Q: A phenylalanine juts from a short helix of the target, just past a run of acidic residues. The protein is a YceI-like lipid/polyisoprenoid-binding domain protein from a Chloroflexota bacterium.

Its sequence is: MFAVSEGSEATFAVGEVLANISVPNYEAVMRTTGLTGEVRLDGGASLVTVDLHSMESDEPFRDRYVQNRMFPGQPSASVSFGDLTPLPDGFTNGDPVTTEANGTLRINDMDVPLTFTIEARDDGDIVYVVGRSTFTWDQIGEPVPTARVVVSVEDEVRVNVRLALRPK

The starting 79-residue minibinder is: MRKKTSFEQKWEGFDRESKREKKLRSLMKKIADEEGGFDLDEFLESDGFFDLLENNPDLGDLYLAYRAEALEALERLER

Folding the sequences together gives this model.
């Protein structure tokens, strides 16, 4: 069993078009280090919890929108995984490996299936993981965000995560 | 010093992106303070921030202008 530990971070990115700005293809990124949980590589279930109210960006009004308008009564979300075995060949030798993991996102009282593309390396003491996925606003039951200074927001949210996993 | 792997570059990319975001916010504050006589922190931290923005289109436009200027400045520093 492994604990999600210091060095872990998640980002959530979406394309935006901002009013009165000539710069094309702006990307809004929310990031948090508020990750906790336990990961099992022995065939048991895993759970990673994200602190939604600790997310920050380069736009303070976006941070307040997420905290006060989007998720006012919901401080966290979680992703659960079932049996992650068998592990890819080469993982136990410390080689970087690529695989997929199917998880379930619990947010807004909904269960949303998500598939993560995973790159991982066992460094002897710590398991390092980089994961990627996507979801849409509709999948999590949220209207596409709108504000006066934003002309449009893309439907798809890109998730990037890094996990530092330490044995318990 | 050996070349970093693709995995290491992705891992370290999180730190570079976080640093860039902090720099952008700092530039925006500096521009707003120097050009507008506009206390960006007070505006962004007000209890009525979302209502103020919704009801005052000129403030929204001014905010976006400062942000655009800060992004341009950041891109010049990164070249």
């Amino acid at each position: 069993m492994f604990a999600v530990s210091e060095g872990s971070e998640a980002t959530f990115a979406v394309g935006e078009v901002l009013a009165n700005i000539s710069v094309p293809n702006y990307e809004a990124v929310m990031r948090t280090t508020g990750l906790t949980g336990e990961v099992r590589l022995d065939g048991g279930a895993s759970l990673v919890t994200v602190d939604l109210h600790s997310m920050e960006s380069d736009e303070p009004f976006r941070d307040r929108y997420v905290q006060n308008r989007m998720f006012p009564g919901q401080p966290s979300a979680s992703v659960s995984f079932g049996d992650l075995t068998p592990l890819p060949d080469g993982f136990t030798n410390g080689d970087p490996v690529t695989t997929e993991a199917n998880g379930t996102l619990r947010i807004n009282d909904m269960d949303v299936p998500l598939t993560f593309t995973i790159e991982a390396r066992d460094d002897g003491d710590i398991v390092y993981v980089v994961g990627r996925s996507t979801f849409t606003w509709d999948q999590i039951g949220e209207p596409v965000p709108t504000a006066r200074v934003v002309v449009s927001v893309e439907d798809e949210v890109r998730v990037n995560v890094r996990l530092a996993l330490r044995p318990k | 010093m050996r070349k970093k792997t693709s995995f290491e570059q992705k891992w370290e990319g999180f730190d570079r992106e976080s640093k860039r975001e902090k720099k952008l916010r700092s530039l925006m504050k500096k521009i707003a303070d120097e050009e507008g006589g506009f206390d960006l922190d007070e505006f962004l931290e007000s209890d009525g921030f979302f209502d103020l923005l919704e009801n005052n289109p000129d403030l929204g436009d001014l905010y976006l202008a400062y942000r655009a200027e800060a992004l341009e400045a950041l891109e010049r520093l990164e070249r």

How do they meet?

A: That phenylalanine, target F61, meets binder helices 3 and 4, while helix 1 lies across the target's strands. All structures and outcomes here are computed, not measured.

Q: Does F14L+L53V give the target a stronger partner than the starting design?

A: No, a weaker one is predicted. Binder F14, in helix 1, rests on target E9, T11 and N160 through R162, and L53, in helix 3, touches target V149. Both replacements are smaller and may leave gaps, but the variant has no reliable pose to show this.

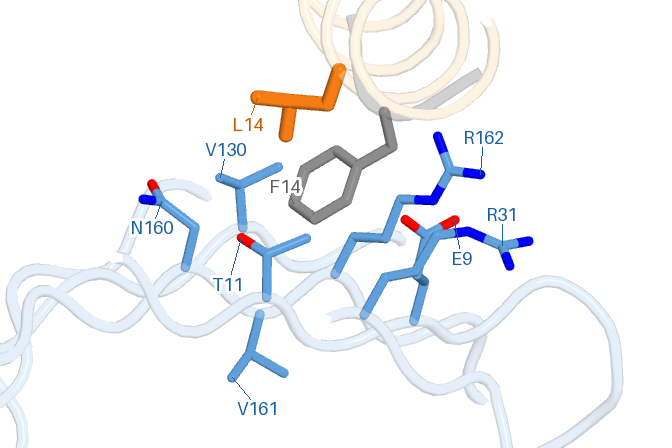
F14L beside target T11, N160 and R162, with the old side chain gray, the new one orange and target residues blue. Dashes in these pictures mark polar contacts in a single prediction; only those that persist from model to model count as bonds in the text.

Q: Does F14E+D15W+L44D+F50Y improve, impair or maintain binding?

A: It likely impairs it. Acids replace binder F14 on the strands and L44 against target P60, while D15W removes a salt bridge to target R162. The variant's placement is uncertain, though burying charges where nonpolar groups sat is plausibly costly.

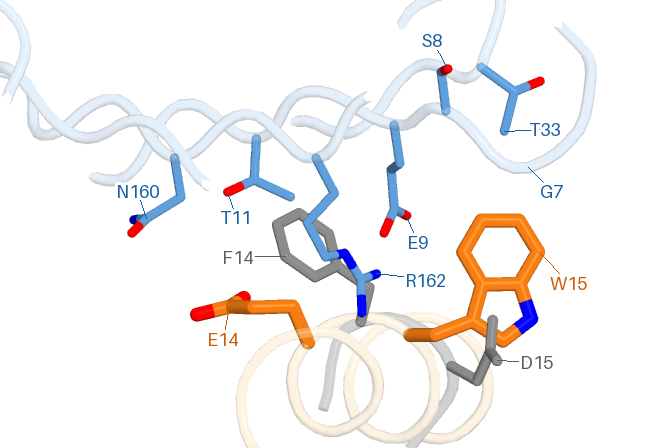
F14E and D15W near target E9, T11 and R162.

Q: Is binding improved with E17Q+Y63F?

A: No, predicted binding declines. Binder E17 only grazes target R31, but Y63, in helix 4, lies against target E59 and F61 and hydrogen-bonds to E59. Phenylalanine lacks the hydroxyl for that bond, a possible cause, although no dependable complex emerges.

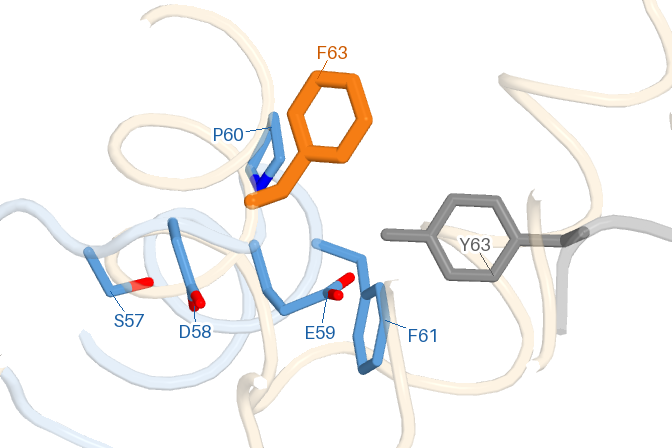
Y63F, overlaid on the earlier pose, near target E59 and F61.

Q: Does F14I+D61R make a stronger partner?

A: No, it is expected to be weaker. Binder D61, in helix 4, hardly reaches target N20, whereas F14 has broad contact with the strands. Branched isoleucine may cover them less well than a flat ring, but its position is unresolved.

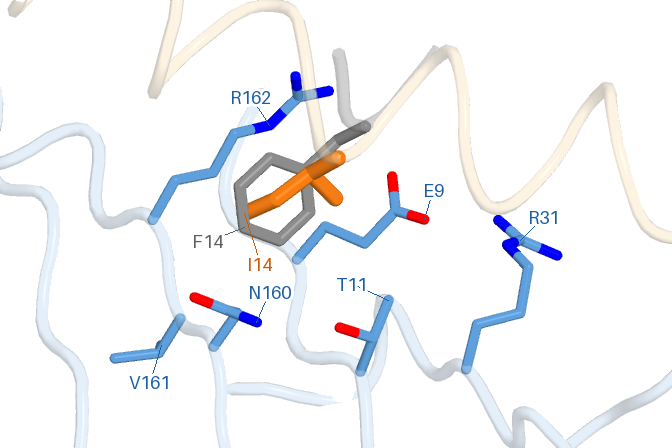
F14I among target E9, T11, N160 and R162.

Q: What is the likely effect of E21H+L64W+L71W?

A: It likely impairs binding. Binder E21 gives up a salt bridge to target R31. In helix 4, L64 fits against target A19 and V149, and L71 skims target Y26. Tryptophans may be too bulky there, though the model settles on no clear arrangement.

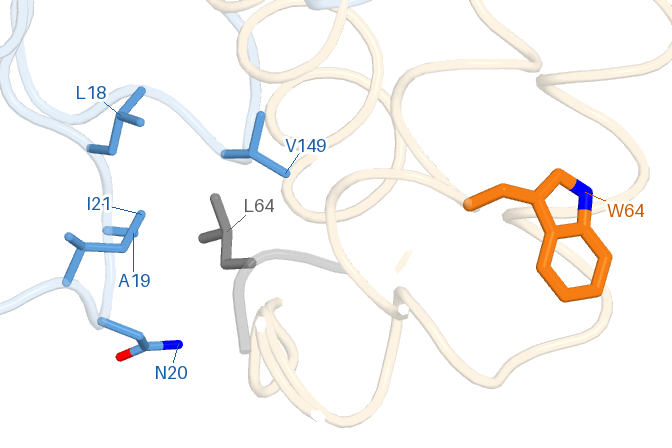
L64W, overlaid on the earlier pose, near target A19, I21 and V149.

Q: Does the S18E+F49E variant bind better?

A: No, modelled binding falls. Binder S18 sits against target R31, and F49, in helix 3, against target F61. Glutamate might suit the arginine but would be a poor neighbor for the aromatic ring. That is inference, since the variant cannot be placed confidently.

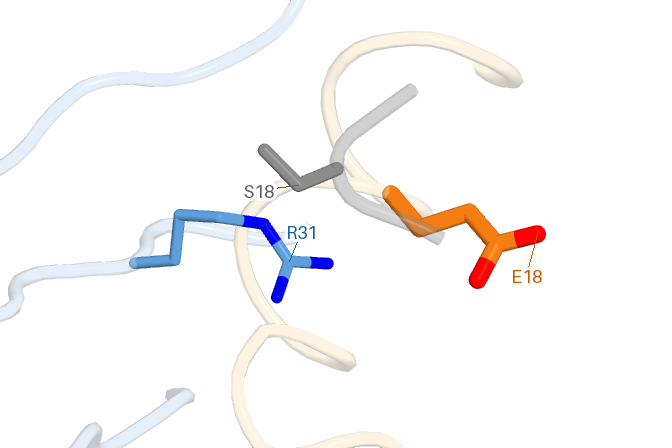
S18E, overlaid on the earlier pose, beside target R31.

Q: Would L44I+E45G+D61N give the target a stronger partner?

A: No, a weaker one, by prediction. Binder L44 and E45, in helix 2, both hydrogen-bond through their backbones to target R64, while D61 is peripheral. Flexible glycine could loosen that helix, but there is no trustworthy pose, and the contacts leave the cause open.

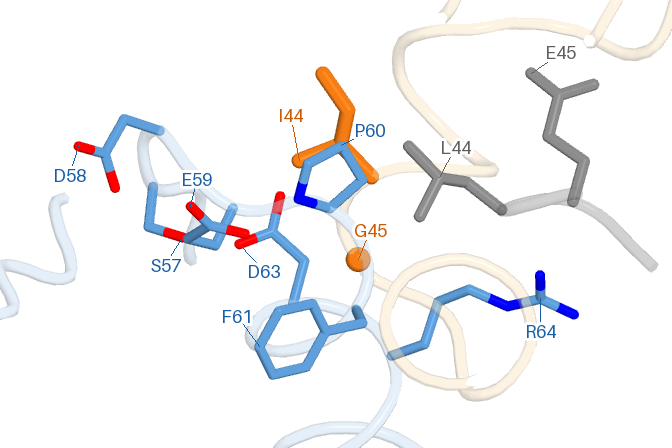
L44I and E45G, overlaid on the earlier pose, near target P60 and R64.

Q: Does L24I+R67F improve, impair or maintain binding?

A: It likely improves it greatly, and this becomes the working design. Binder position 24 touches target D58 before and after. In helix 4, R67 had salt bridges to target D58 and E59 and a hydrogen bond to Y26, but lay near the like charge of target R62. F67 instead lies against target Y26, D58 and E59, so ring packing and less repulsion may outweigh the lost bonds.

Elsewhere, binder R25 and E54 gain salt bridges to target D63 and R69 respectively, while binder E45 loses its backbone bond. Neither mutation is tested alone.

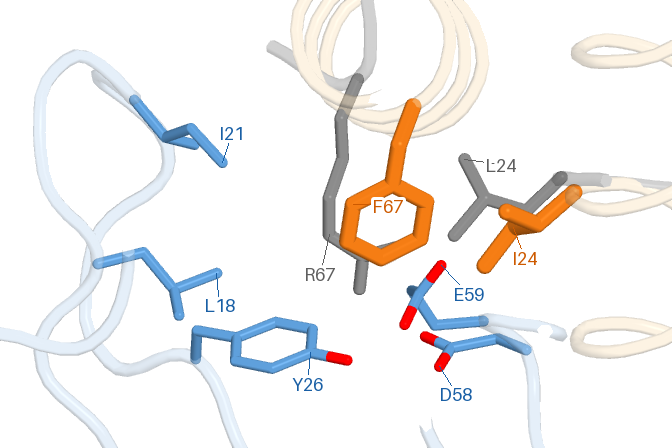
R67F and L24I with target Y26, D58 and E59.

Q: Compared with that working design, is binding improved by E17L+E21Q+R25K+L44I?

A: Yes, predicted binding improves, and all four carry forward. Binder E17 and E21, in helix 1, both formed salt bridges with target R31. Now L17 rests on target V29 and R31, and Q21 hydrogen-bonds to R31 and the V29 backbone. Binder K25 keeps the bridge to target D63, and I44 keeps leucine's contacts. Close fit around target R31 may count for more than charge pairing.

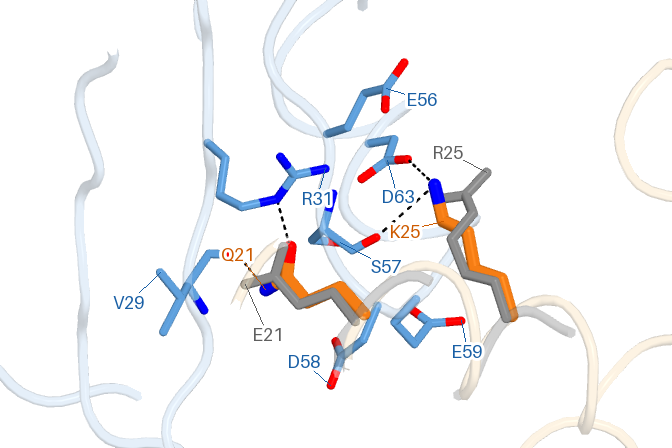
R25K and E21Q with target V29, R31, S57 and D63.

Q: Is F7E+F67N a stronger partner than the working design?

A: No, it is predicted to be far weaker. Binder F7, in helix 1, covers target E119 and Y128 through V130, and F67 covers target L18, Y26, D58 and E59. No reliable pose remains, perhaps because two widely separated aromatic anchors turn polar at once.

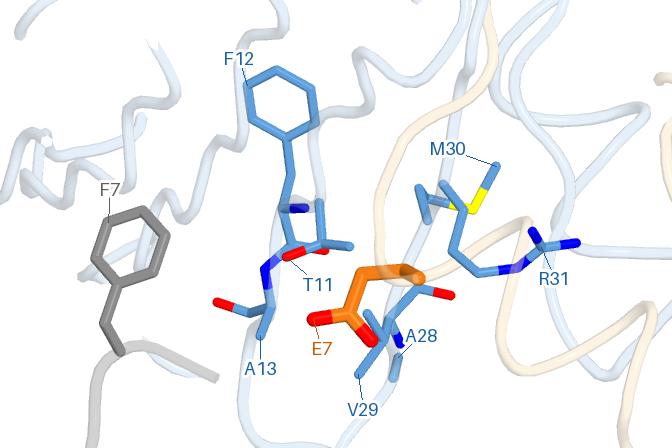
F7E, overlaid on the earlier pose, with target T11, V29 and R31.

Q: How is Q21F+L71I expected to affect binding?

A: It likely impairs it. Binder F21 spreads over target V29, R31 and E56 through D58 but cannot make glutamine's hydrogen bonds, and binder S18 loses its bond to target R31. I71 only brushes target Y26, where leucine sat snugly. Either loss could outweigh the added packing.

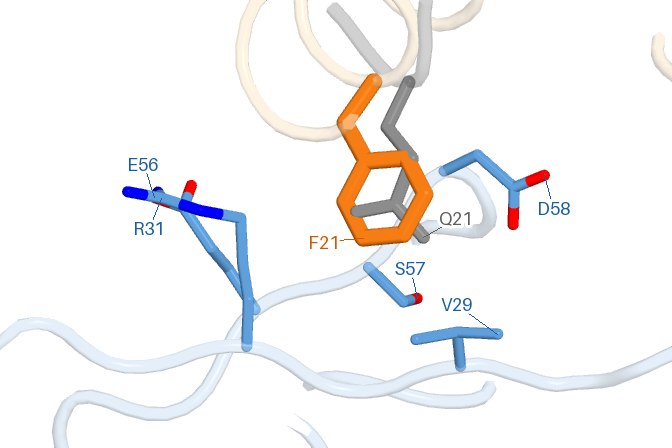
Q21F near target V29, R31 and D58.

Q: Does the E35S+F50L+L53M variant bind better?

A: Yes, computed binding improves, making this the working design. In helix 3, L50 keeps phenylalanine's contacts with target F61 and R69 and trades Y65 for R64. M53 touches target F61 as leucine did, and binder position 35 has no steady contact either way.

Binder F49 also reaches target P60, and E72 bonds to target S22, although Q21 loses its bond to target R31. Helix 3 may seat better, but the contacts single out no cause.

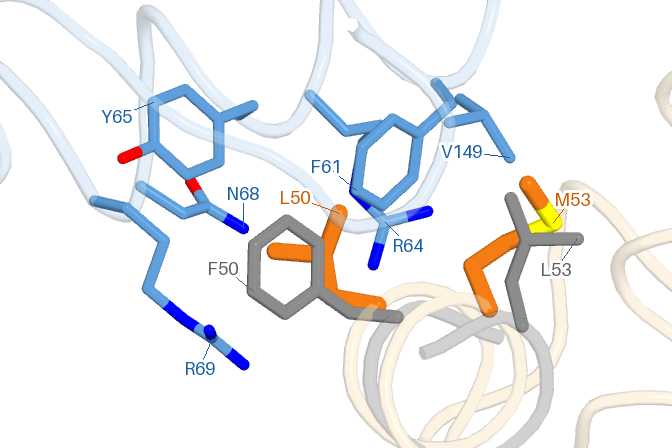
F50L and L53M around target F61, R64 and R69.

Q: Does E45G+F67R offer the target a stronger partner?

A: No, a much weaker one is predicted. Binder position 45 scarcely meets target R64 in either form. R67 regains a salt bridge to target E59 but loses the ring's contacts with target I21, Y26 and D58. This suggests the patch prefers a ring despite its acids, though glycine may also destabilize helix 2.

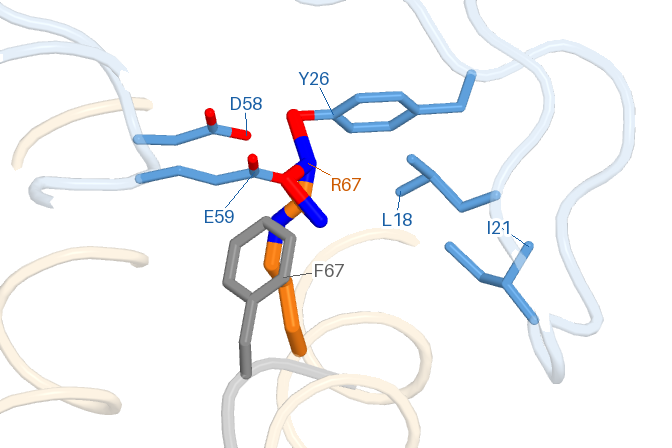
F67R among target I21, Y26, D58 and E59.

Q: Does F7L+F14L+Q21Y+A68R improve, impair or maintain binding?

A: It likely impairs it severely. The binder loses two rings from the target's strands and the glutamine that bonds to the target V29 backbone. A long, charged arginine also replaces small A68 against target I21. With no credible pose, the blame cannot be apportioned.

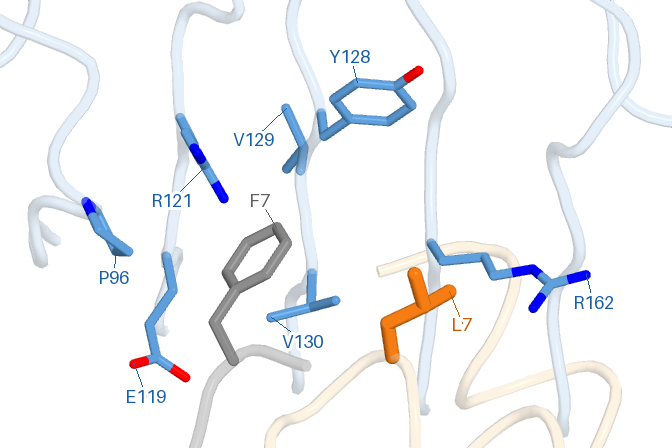
F7L, overlaid on the earlier pose, near target E119, Y128 and V130.

Q: Is binding improved with M28L+L71Q?

A: No, predicted binding drops sharply. Binder M28, in helix 1, only grazes target P60, while L71 nestles among target I21, V23 and Y26. Polar glutamine probably suits that hydrophobic patch poorly, although the variant's placement is unclear and M28L may contribute.

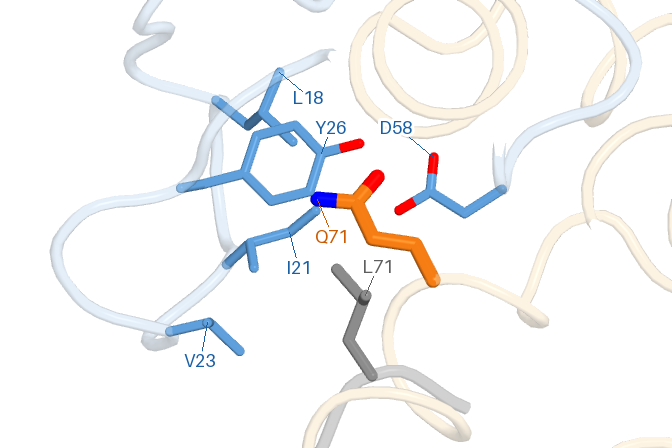
L71Q, overlaid on the earlier pose, near target I21, V23 and Y26.

Q: Would S18W+I44M+F67K+E72S make a stronger partner?

A: No, a weaker one is expected. Binder K67 forms salt bridges with target D58 and E59 and bonds to Y26, but loses the ring's contact with target I21. W18 leans on target R31 and E56 without serine's hydrogen bond, and S72 lets go of target S22. M44 exchanges contacts with target P60 and R64 for a backbone bond to F61. The new interactions apparently fail to repay the losses.

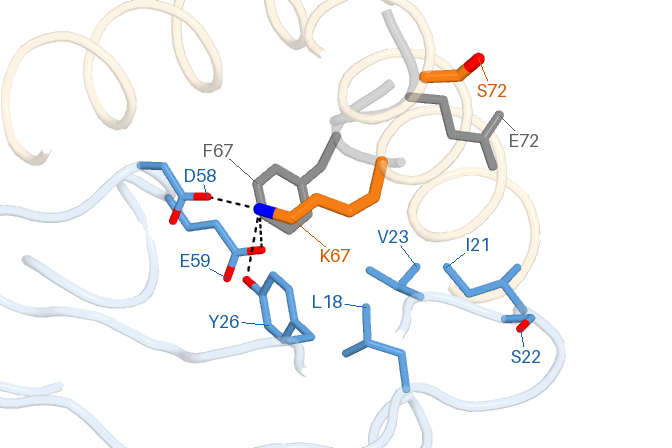
F67K and E72S with target S22, Y26, D58 and E59.

Q: Which design comes out best overall?

A: The one carrying E17L+E21Q+L24I+R25K+E35S+L44I+F50L+L53M+R67F, which is predicted to bind far better than the start.

Its sequence is: MRKKTSFEQKWEGFDRLSKRQKKIKSLMKKIADESGGFDLDEFIESDGFLDLMENNPDLGDLYLAYFAEALEALERLER

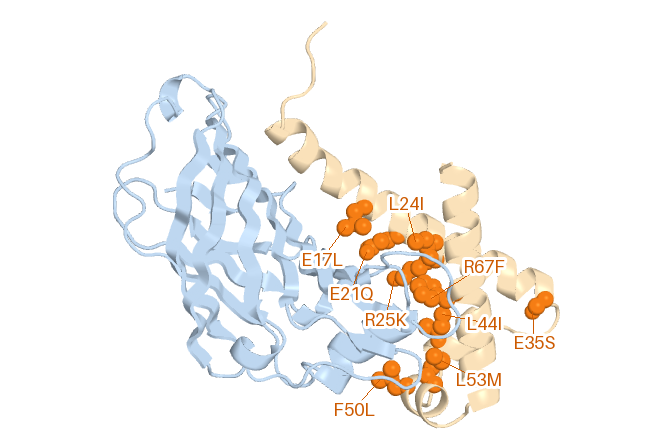
The final complex, with the target pale blue, the binder pale orange and side chains that differ from the start as orange spheres.

Q: What does this target want from a binder?

A: The predictions favor aromatic residues at binder positions 7, 11 and 14 across the strands, though W11 is never varied. Further along helix 1, they favor leucine at 17, hydrogen-bonding side chains at 18 and 21 near target R31 and V29, and a positive charge at 25 for target D63.

Around target F61, they favor nonpolar binder residues at 49, 50 and 53, plus Y63 with its hydroxyl toward target E59. Helix 4 does best with phenylalanine at 67, alanine at 68 and leucine at 71 against the target loop bearing I21 and Y26.

They argue against shrinking the rings at 7 and 14, putting polar groups on hydrophobic contacts, using glycine at 45, or placing a positive charge at 67 merely because acids are nearby. Every variant combines mutations, so each single-position preference remains an inference.